# Side-chain changes in a minibinder against a dinitrogenase cofactor biosynthesis domain

A helical proline, its ring offering a small nonpolar surface to pack against, marks the site on this dinitrogenase iron-molybdenum cofactor biosynthesis domain-containing protein from Methanobacterium. The binder has 63 residues in three helices. All structures and binding outcomes here are computed predictions, and none comes from an assay.

Target: MKIAVASSDGKTVNQHFGQACHFLIFQIGKKGLEFIELREKSKKPVYDHEYRWKRGLDVIKDCKVIFCRRIGEEPRKELEELGIEVVESKKETIPCAITQYLTLMINGIKLEGKTEH

Starting binder: MTEFEELAELVRELHRKIQELRAKAKPGDEEIIAELEEIREMLTGVARYAMGDAFEEFRRRLQ

Structure prediction before any mutation:
Amino acid sequence: MKIAVASSDGKTVNQHFGQACHFLIFQIGKKGLEFIELREKSKKPVYDHEYRWKRGLDVIKDCKVIFCRRIGEEPRKELEELGIEVVESKKETIPCAITQYLTLMINGIKLEGKTEH
Amino acid sequence: MTEFEELAELVRELHRKIQELRAKAKPGDEEIIAELEEIREMLTGVARYAMGDAFEEFRRRLQ
Repeated sequence: MKIAVASSDGKTVNQHFGQACHFLIFQIGKKGLEFIELREKSKKPVYDHEYRWKRGLDVIKDCKVIFCRRIGEEPRKELEELGIEVVESKKETIPCAITQYLTLMINGIKLEGKTEH
Repeated sequence: MTEFEELAELVRELHRKIQELRAKAKPGDEEIIAELEEIREMLTGVARYAMGDAFEEFRRRLQ
């Protein structure tokens, strides 16, 4: 599965989804995590500025998760309708943000609520 | 403690948890163990990205 990160420097999750020019793409699965490409936002002319975030959506629509600094309500809803999870990161570094997400996945692997008793 | 050292500690803790689950050998835990092992490999990949220059290499190729 693919993860996208809105970043201008490849070190931090520092971009608002609608304003991001680049997205880092990571492949994750049984073989772990790998940075596979850097994508640029679409160059198509857009005459309706209310839909600027749709260029970003087109770039990452094959991803299952998007990390960004902030996102508007409308683009968040569209991404979620496409089955894309939106993670607003308050962490400054990409390693930290992805690590925190993976830690939540560990916690989401429920051991049926059972403890060692 | 650096980000790399913190990540390495998390990987070690996850490894310990996996070993505990294997030792208990409860039915159904095999799938949980497999998922945790995959996440451990993902965390290892995060560490590799943090240590490397992959973004700068890719950016240069984009011009």

Initially, binder helix 2 lies along the target helix bearing P95, while helix 3 covers target strand residues L24, F35 and L38. Each candidate is made from and compared with the current lead, at first the starting binder. Residues belong to the binder unless marked as the target's.

## E3A+H15N+F55E+F58A

E3A+H15N+F55E+F58A ranks lower. A3 loses the hydrogen bond to target T93, while position 15 has no steady contact either way. In helix 3, E55 gives up target D9, L24 and L38, and A58 keeps only target F35. The pose shifts, plausibly because two rings no longer cover the strands.

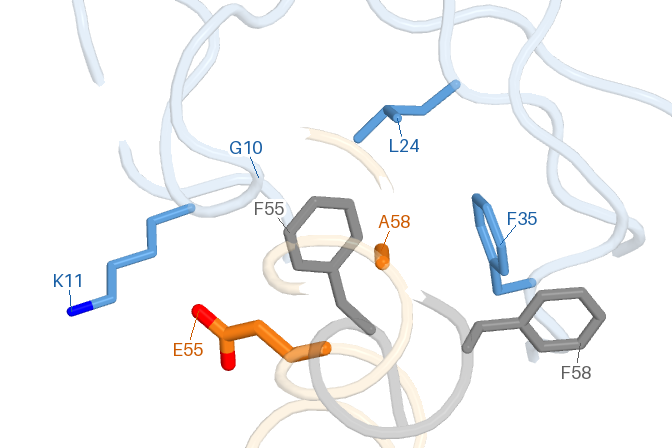
F55E+F58A near target G10, K11, L24 and F35, with old side chains gray, new ones orange and target residues blue. Here and below, any dashes link polar atoms that lie close in one sampled model; the text counts only contacts that most of the models share.

## G45M+R48L+Y49W+A50F

Predicted binding is far weaker with G45M+R48L+Y49W+A50F, and no reliable pose emerges. In the current lead, Y49 hydrogen-bonds to the target G10 backbone and A50 rests against target P95. Larger side chains may crowd this part of helix 2.

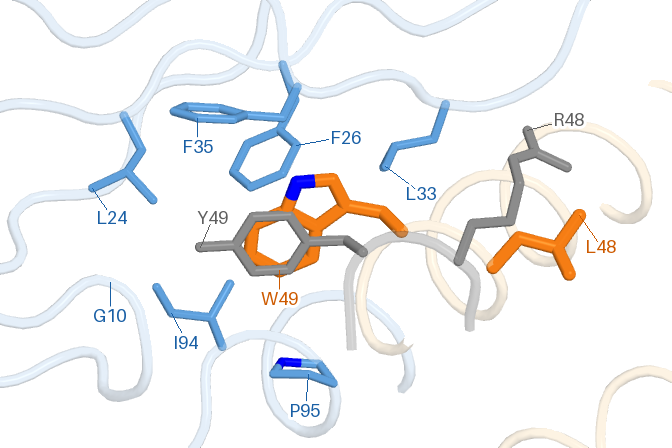
Y49W+R48L overlaid on the earlier pose, near target G10, F26, L33, F35 and P95.

## E35R+F58P

E35R+F58P is a far poorer predicted binder, which the model cannot place with confidence. E35 originally meets target I109, and F58 spans target F35 to L38. Proline removes that aromatic ring and may distort helix 3, though its effect is not isolated.

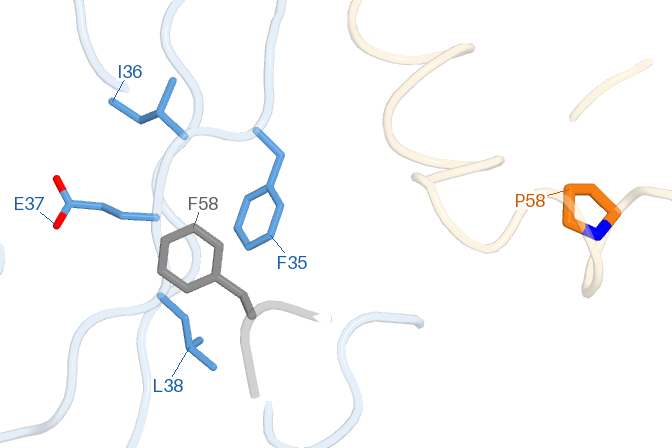
F58P overlaid on the earlier pose, beside target F35, I36, E37 and L38.

## F58P+R59E+L62F

By the model, F58P+R59E+L62F is less likely to bind. All three helix 3 positions, previously on or near target L38, end up without steady contacts. The binder shifts, and E3 loses its hydrogen bond to target T93.

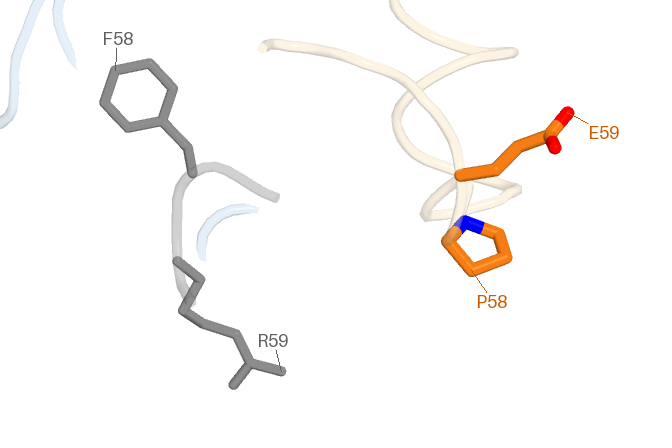
F58P+R59E, with the old binder overlaid on the new pose.

## L36I+F55Y

L36I+F55Y ranks far lower and has no dependable pose. In the current lead, L36 touches target I106 and I109, and F55 sits against target D9, G10, L24 and L38. Altered branching or an added hydroxyl could disturb these fits, but the contacts do not explain so large a drop.

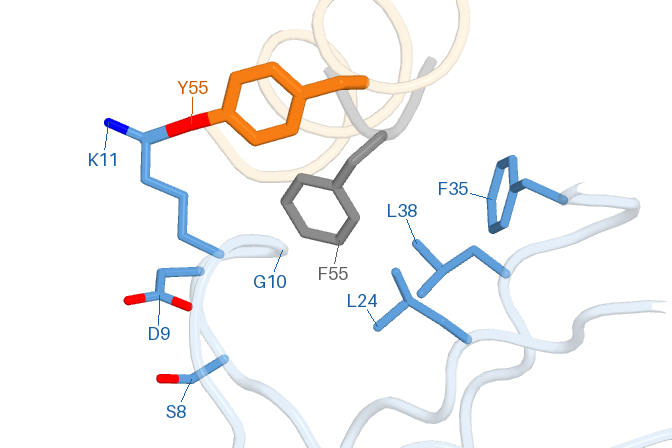
F55Y near target D9, G10, L24 and L38.

## E35K+I39L+F58L+R59L

With E35K+I39L+F58L+R59L, predicted binding is much weaker and the placement is uncertain. The changes affect both helix 2, where it meets target M105, I106 and I109, and helix 3 on the strands. Losing the broad F58 ring may contribute.

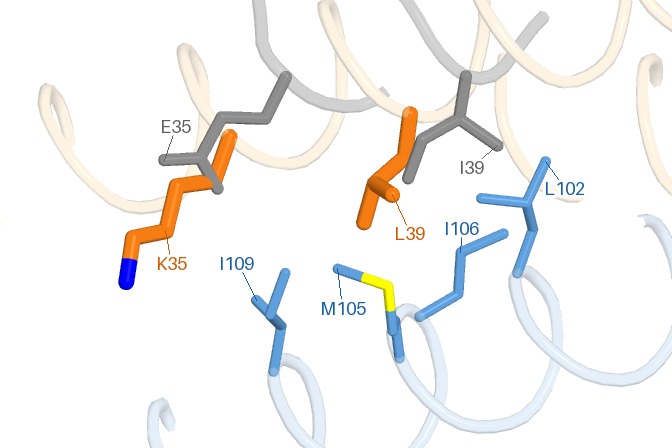
I39L+E35K beside target L102, M105, I106 and I109.

## G45V+V46W+Y49D+A54S

G45V+V46W+Y49D+A54S is far less likely to bind, by the model, and yields no trustworthy complex. Tryptophan may be too large where V46 fits among target L33, P95 and I98. Aspartate also puts a charge where Y49 covers the rings of target F26 and F35.

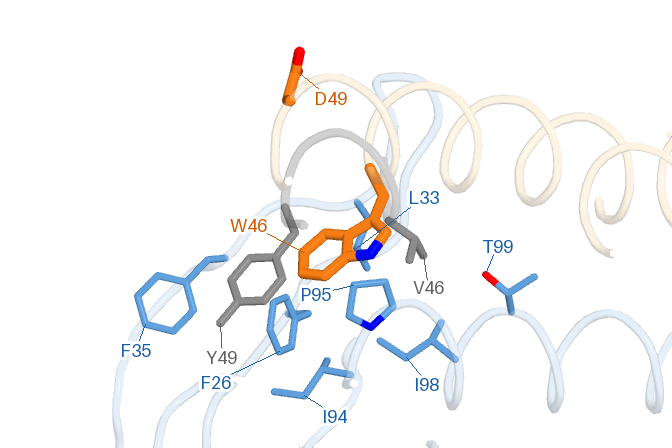
V46W+Y49D near target F26, L33, F35, P95 and I98.

## L14A+F58P+L62F

L14A+F58P+L62F ranks higher and becomes the current lead. A14 in helix 1 largely releases target I106, and the pose shifts. P58 now lies against target G10, L24, F26 and F35. Where L62 met target L38 and E40, F62 occupies a patch formed by target S8, D9, G10, H22, L24 and L38, much of it previously covered by F55.

The same helix 3 pair ranks lower alongside R59E, so its benefit appears to depend on shrinking L14, keeping R59, or both.

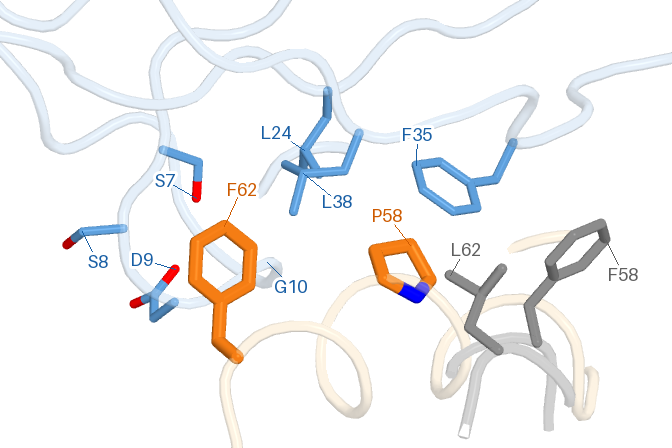
L62F+F58P near target S8, D9, G10, L24, F35 and L38, with the old binder overlaid on the new pose.

## E3Y+V11Y+I32Q+F62I

E3Y+V11Y+I32Q+F62I makes a much poorer predicted binder. In a shifted pose, Y3 trades a salt bridge with target K11 for hydrogen bonds to target T99 and the P95 backbone. Position 32 moves from target L111 to I109, and Y11 finds no steady partner. I62 loses the whole F62 patch, which probably outweighs the new bonds.

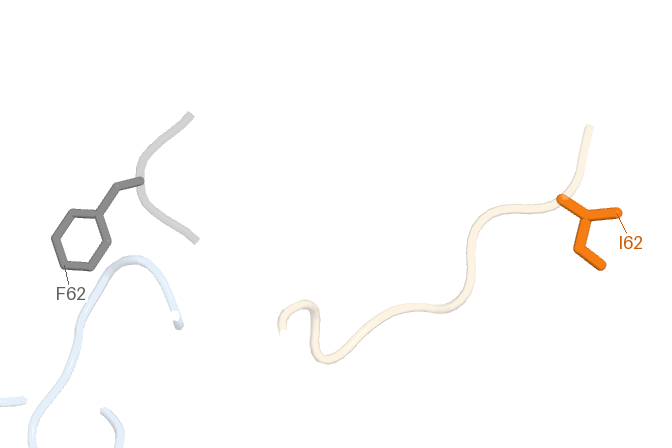
F62I, with the old binder overlaid on the new pose.

## E3A+I39L+F55E+R61A

Predicted binding is stronger with E3A+I39L+F55E+R61A, and all four changes carry forward. A61 settles against target F35 and L38, which arginine only grazed, suggesting that a small side chain fits more closely. L39 keeps target M105 and I106 but loses L102, and A3 gives up its salt bridge. F55E may be affordable now because F55 had already left the strands for target P95.

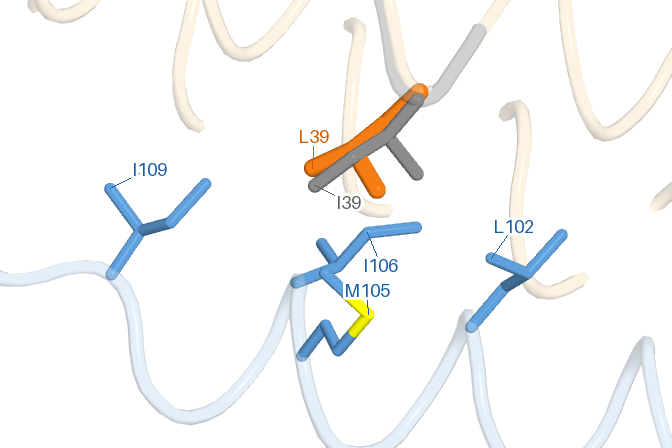
I39L beside target L102, M105, I106 and I109.

## K26G+P58L+R59E+F62L

K26G+P58L+R59E+F62L ranks lower. Loop position 26 stays off the interface, but positions 58, 59 and 62 lose their steady contacts, and A61 leaves target F35 and L38. Although glutamate might be expected to suit target K11 better than arginine does, no salt bridge forms.

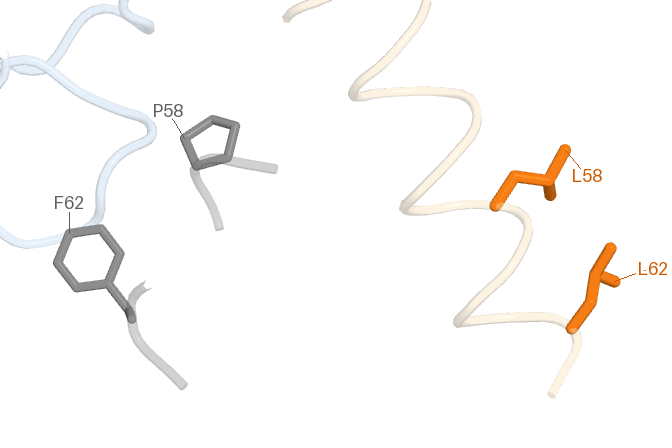
F62L+P58L, with the old binder overlaid on the new pose.

## E35L+Y49V

The model finds E35L+Y49V far less likely to bind and gives no reliable pose. E35 normally contacts target I109, while Y49 bridges target F26, L33 and P95. Valine is probably too short to span that surface.

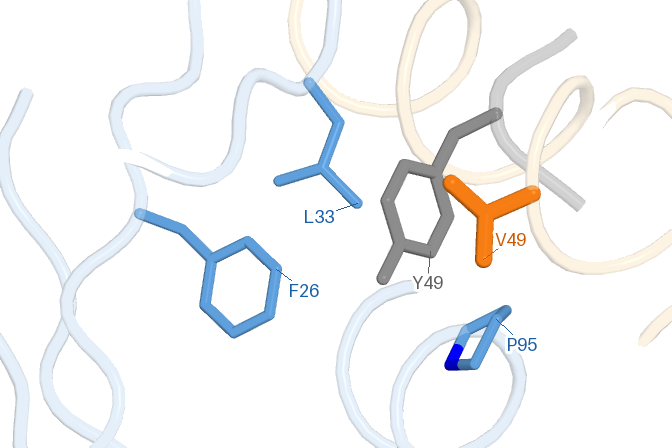
Y49V overlaid on the earlier pose, near target F26, L33 and P95.

## L7F+F62L

L7F+F62L ranks far lower, with its position on the target unresolved. It enlarges the helix 1 side chain against target P95 and C96 and removes the ring beside target H22 and L24. Either could disturb packing, but their effects cannot be separated.

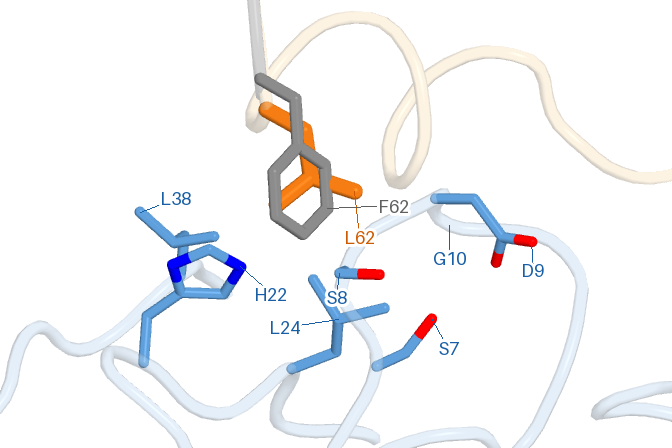
F62L near target S8, D9, G10, H22, L24 and L38.

## L7W+L39M

L7W+L39M weakens predicted binding. W7 keeps target P95 and C96 and adds a hydrogen bond to target T99, while M39 keeps target M105 and I106. However, E6 and L10 both lose target C96, so the bulky indole may hold neighboring parts of helix 1 away.

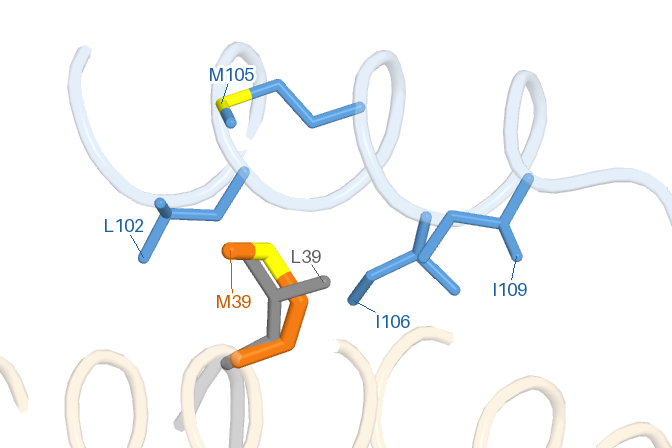
L39M beside target L102, M105, I106 and I109.

## M42S+E57K

M42S+E57K is a poorer predicted binder. M42 reaches from helix 2 to target I28, G29 and L102, whereas serine retains only the last. K57 gains contact with target F35, apparently too little to replace methionine's long nonpolar reach.

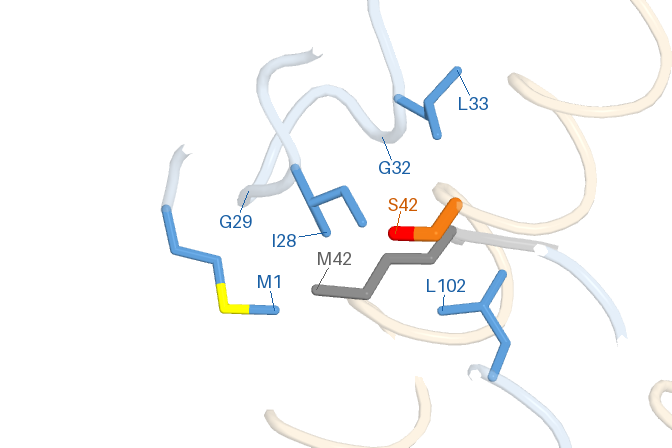
M42S near target I28, G29, L33 and L102.

## I32A+E35R

I32A+E35R is a better predicted binder and becomes the current lead. A32 mostly withdraws from target L111, while R35 touches target I109 as glutamate did. Loop residue D29 now lies against target L111 and E112 and hydrogen-bonds to the latter's backbone. A smaller side chain early in helix 2 may let the loop approach, though arginine could also contribute.

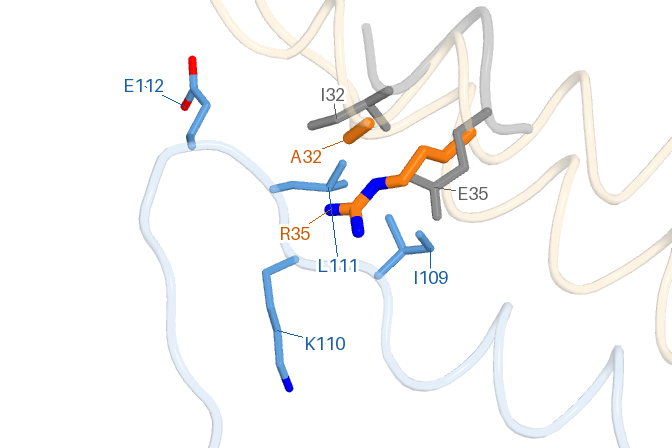
I32A+E35R beside target I109, K110, L111 and E112.

## P27H+E57S

Predicted binding is far weaker for P27H+E57S, and no convincing pose remains. P27 only brushes target E112, as E57 does target F35, so contacts do not explain the result. Proline may help set the shape of the binder's loop.

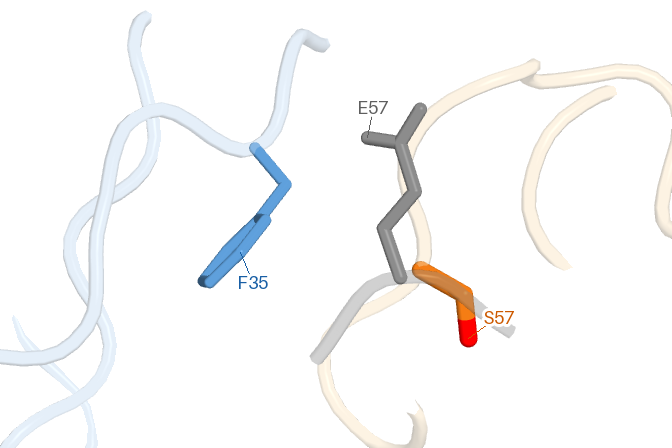
E57S beside target F35.

## A50V+E55D+A61L+F62Y

A50V+E55D+A61L+F62Y ranks much lower. V50 still meets target P95, and D55 loses only a marginal contact. L61 drops target L38, Y62 keeps just target D9 and G10, and P58 leaves target G10 and L24. Extra bulk at 61 or the hydroxyl at 62 may unseat helix 3.

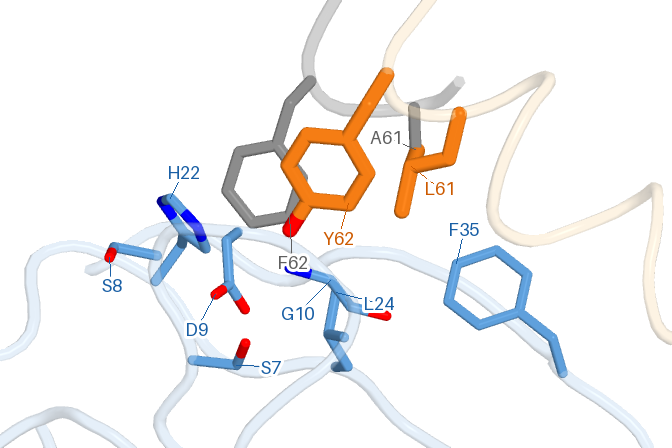
F62Y+A61L near target D9, G10, H22, L24 and F35.

## L7F+V11F+E30K+F62L

L7F+V11F+E30K+F62L leaves predicted binding about unchanged, and the current lead stays. F7 keeps target P95 but loses C96, F11 only grazes target T99, and K30 has no steady contact. L62 retains target D9, H22, L24 and L38, so leucine can cover much of the phenylalanine's patch. The large earlier penalty for L7F+F62L thus seems to depend on the surrounding sequence.

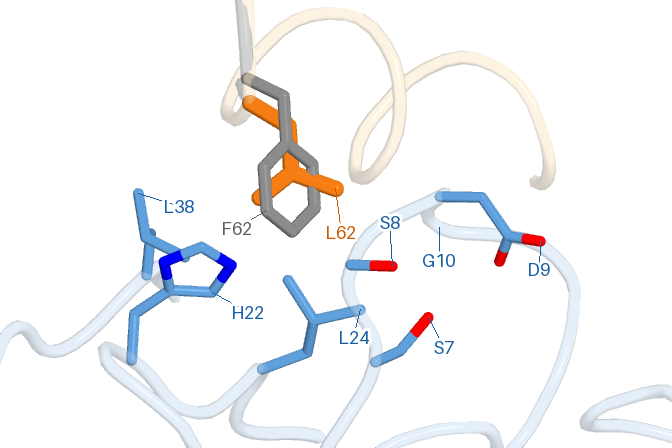
F62L among target S8, D9, G10, H22, L24 and L38.

## E3A+L14A+I32A+E35R+I39L+F55E+F58P+R61A+L62F

These accumulated changes give the best design overall, which ranks far higher than the start and has a confidently predicted interface.

Final binder: MTAFEELAELVREAHRKIQELRAKAKPGDEEAIARLEELREMLTGVARYAMGDAEEEPRRAFQ

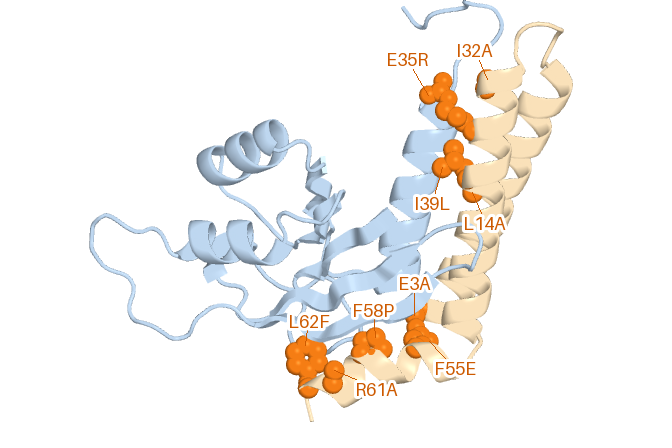
The final complex, with the target pale blue, the binder pale orange and side chains that differ from the start as orange spheres.

The predictions favor nonpolar packing across both the target's helix and its strands. On the helix, binder L7 and L10 cover the region from target P95 to Q100, compact V46 and A50 meet target P95, and L39 meets target M105 and I106. A long nonpolar M42 and an aromatic Y49 bridge to the strands. There, the favored arrangement is proline at 58, alanine at 61 and phenylalanine at 62, with R59 retained. Leucine at 62 is tolerated in only one of the backgrounds tried. A small residue at 32, together with R35, accompanies a hydrogen bond from D29 to the target E112 backbone.

The predictions disfavor candidates that shorten 42 or 49, enlarge 46 or 50, put glutamate at 59, or place tyrosine or isoleucine at 62. New hydrogen bonds do not appear to compensate for broad losses of packing. Because every candidate combines changes, these preferences are inferences, and each is best judged in the pose the binder adopts.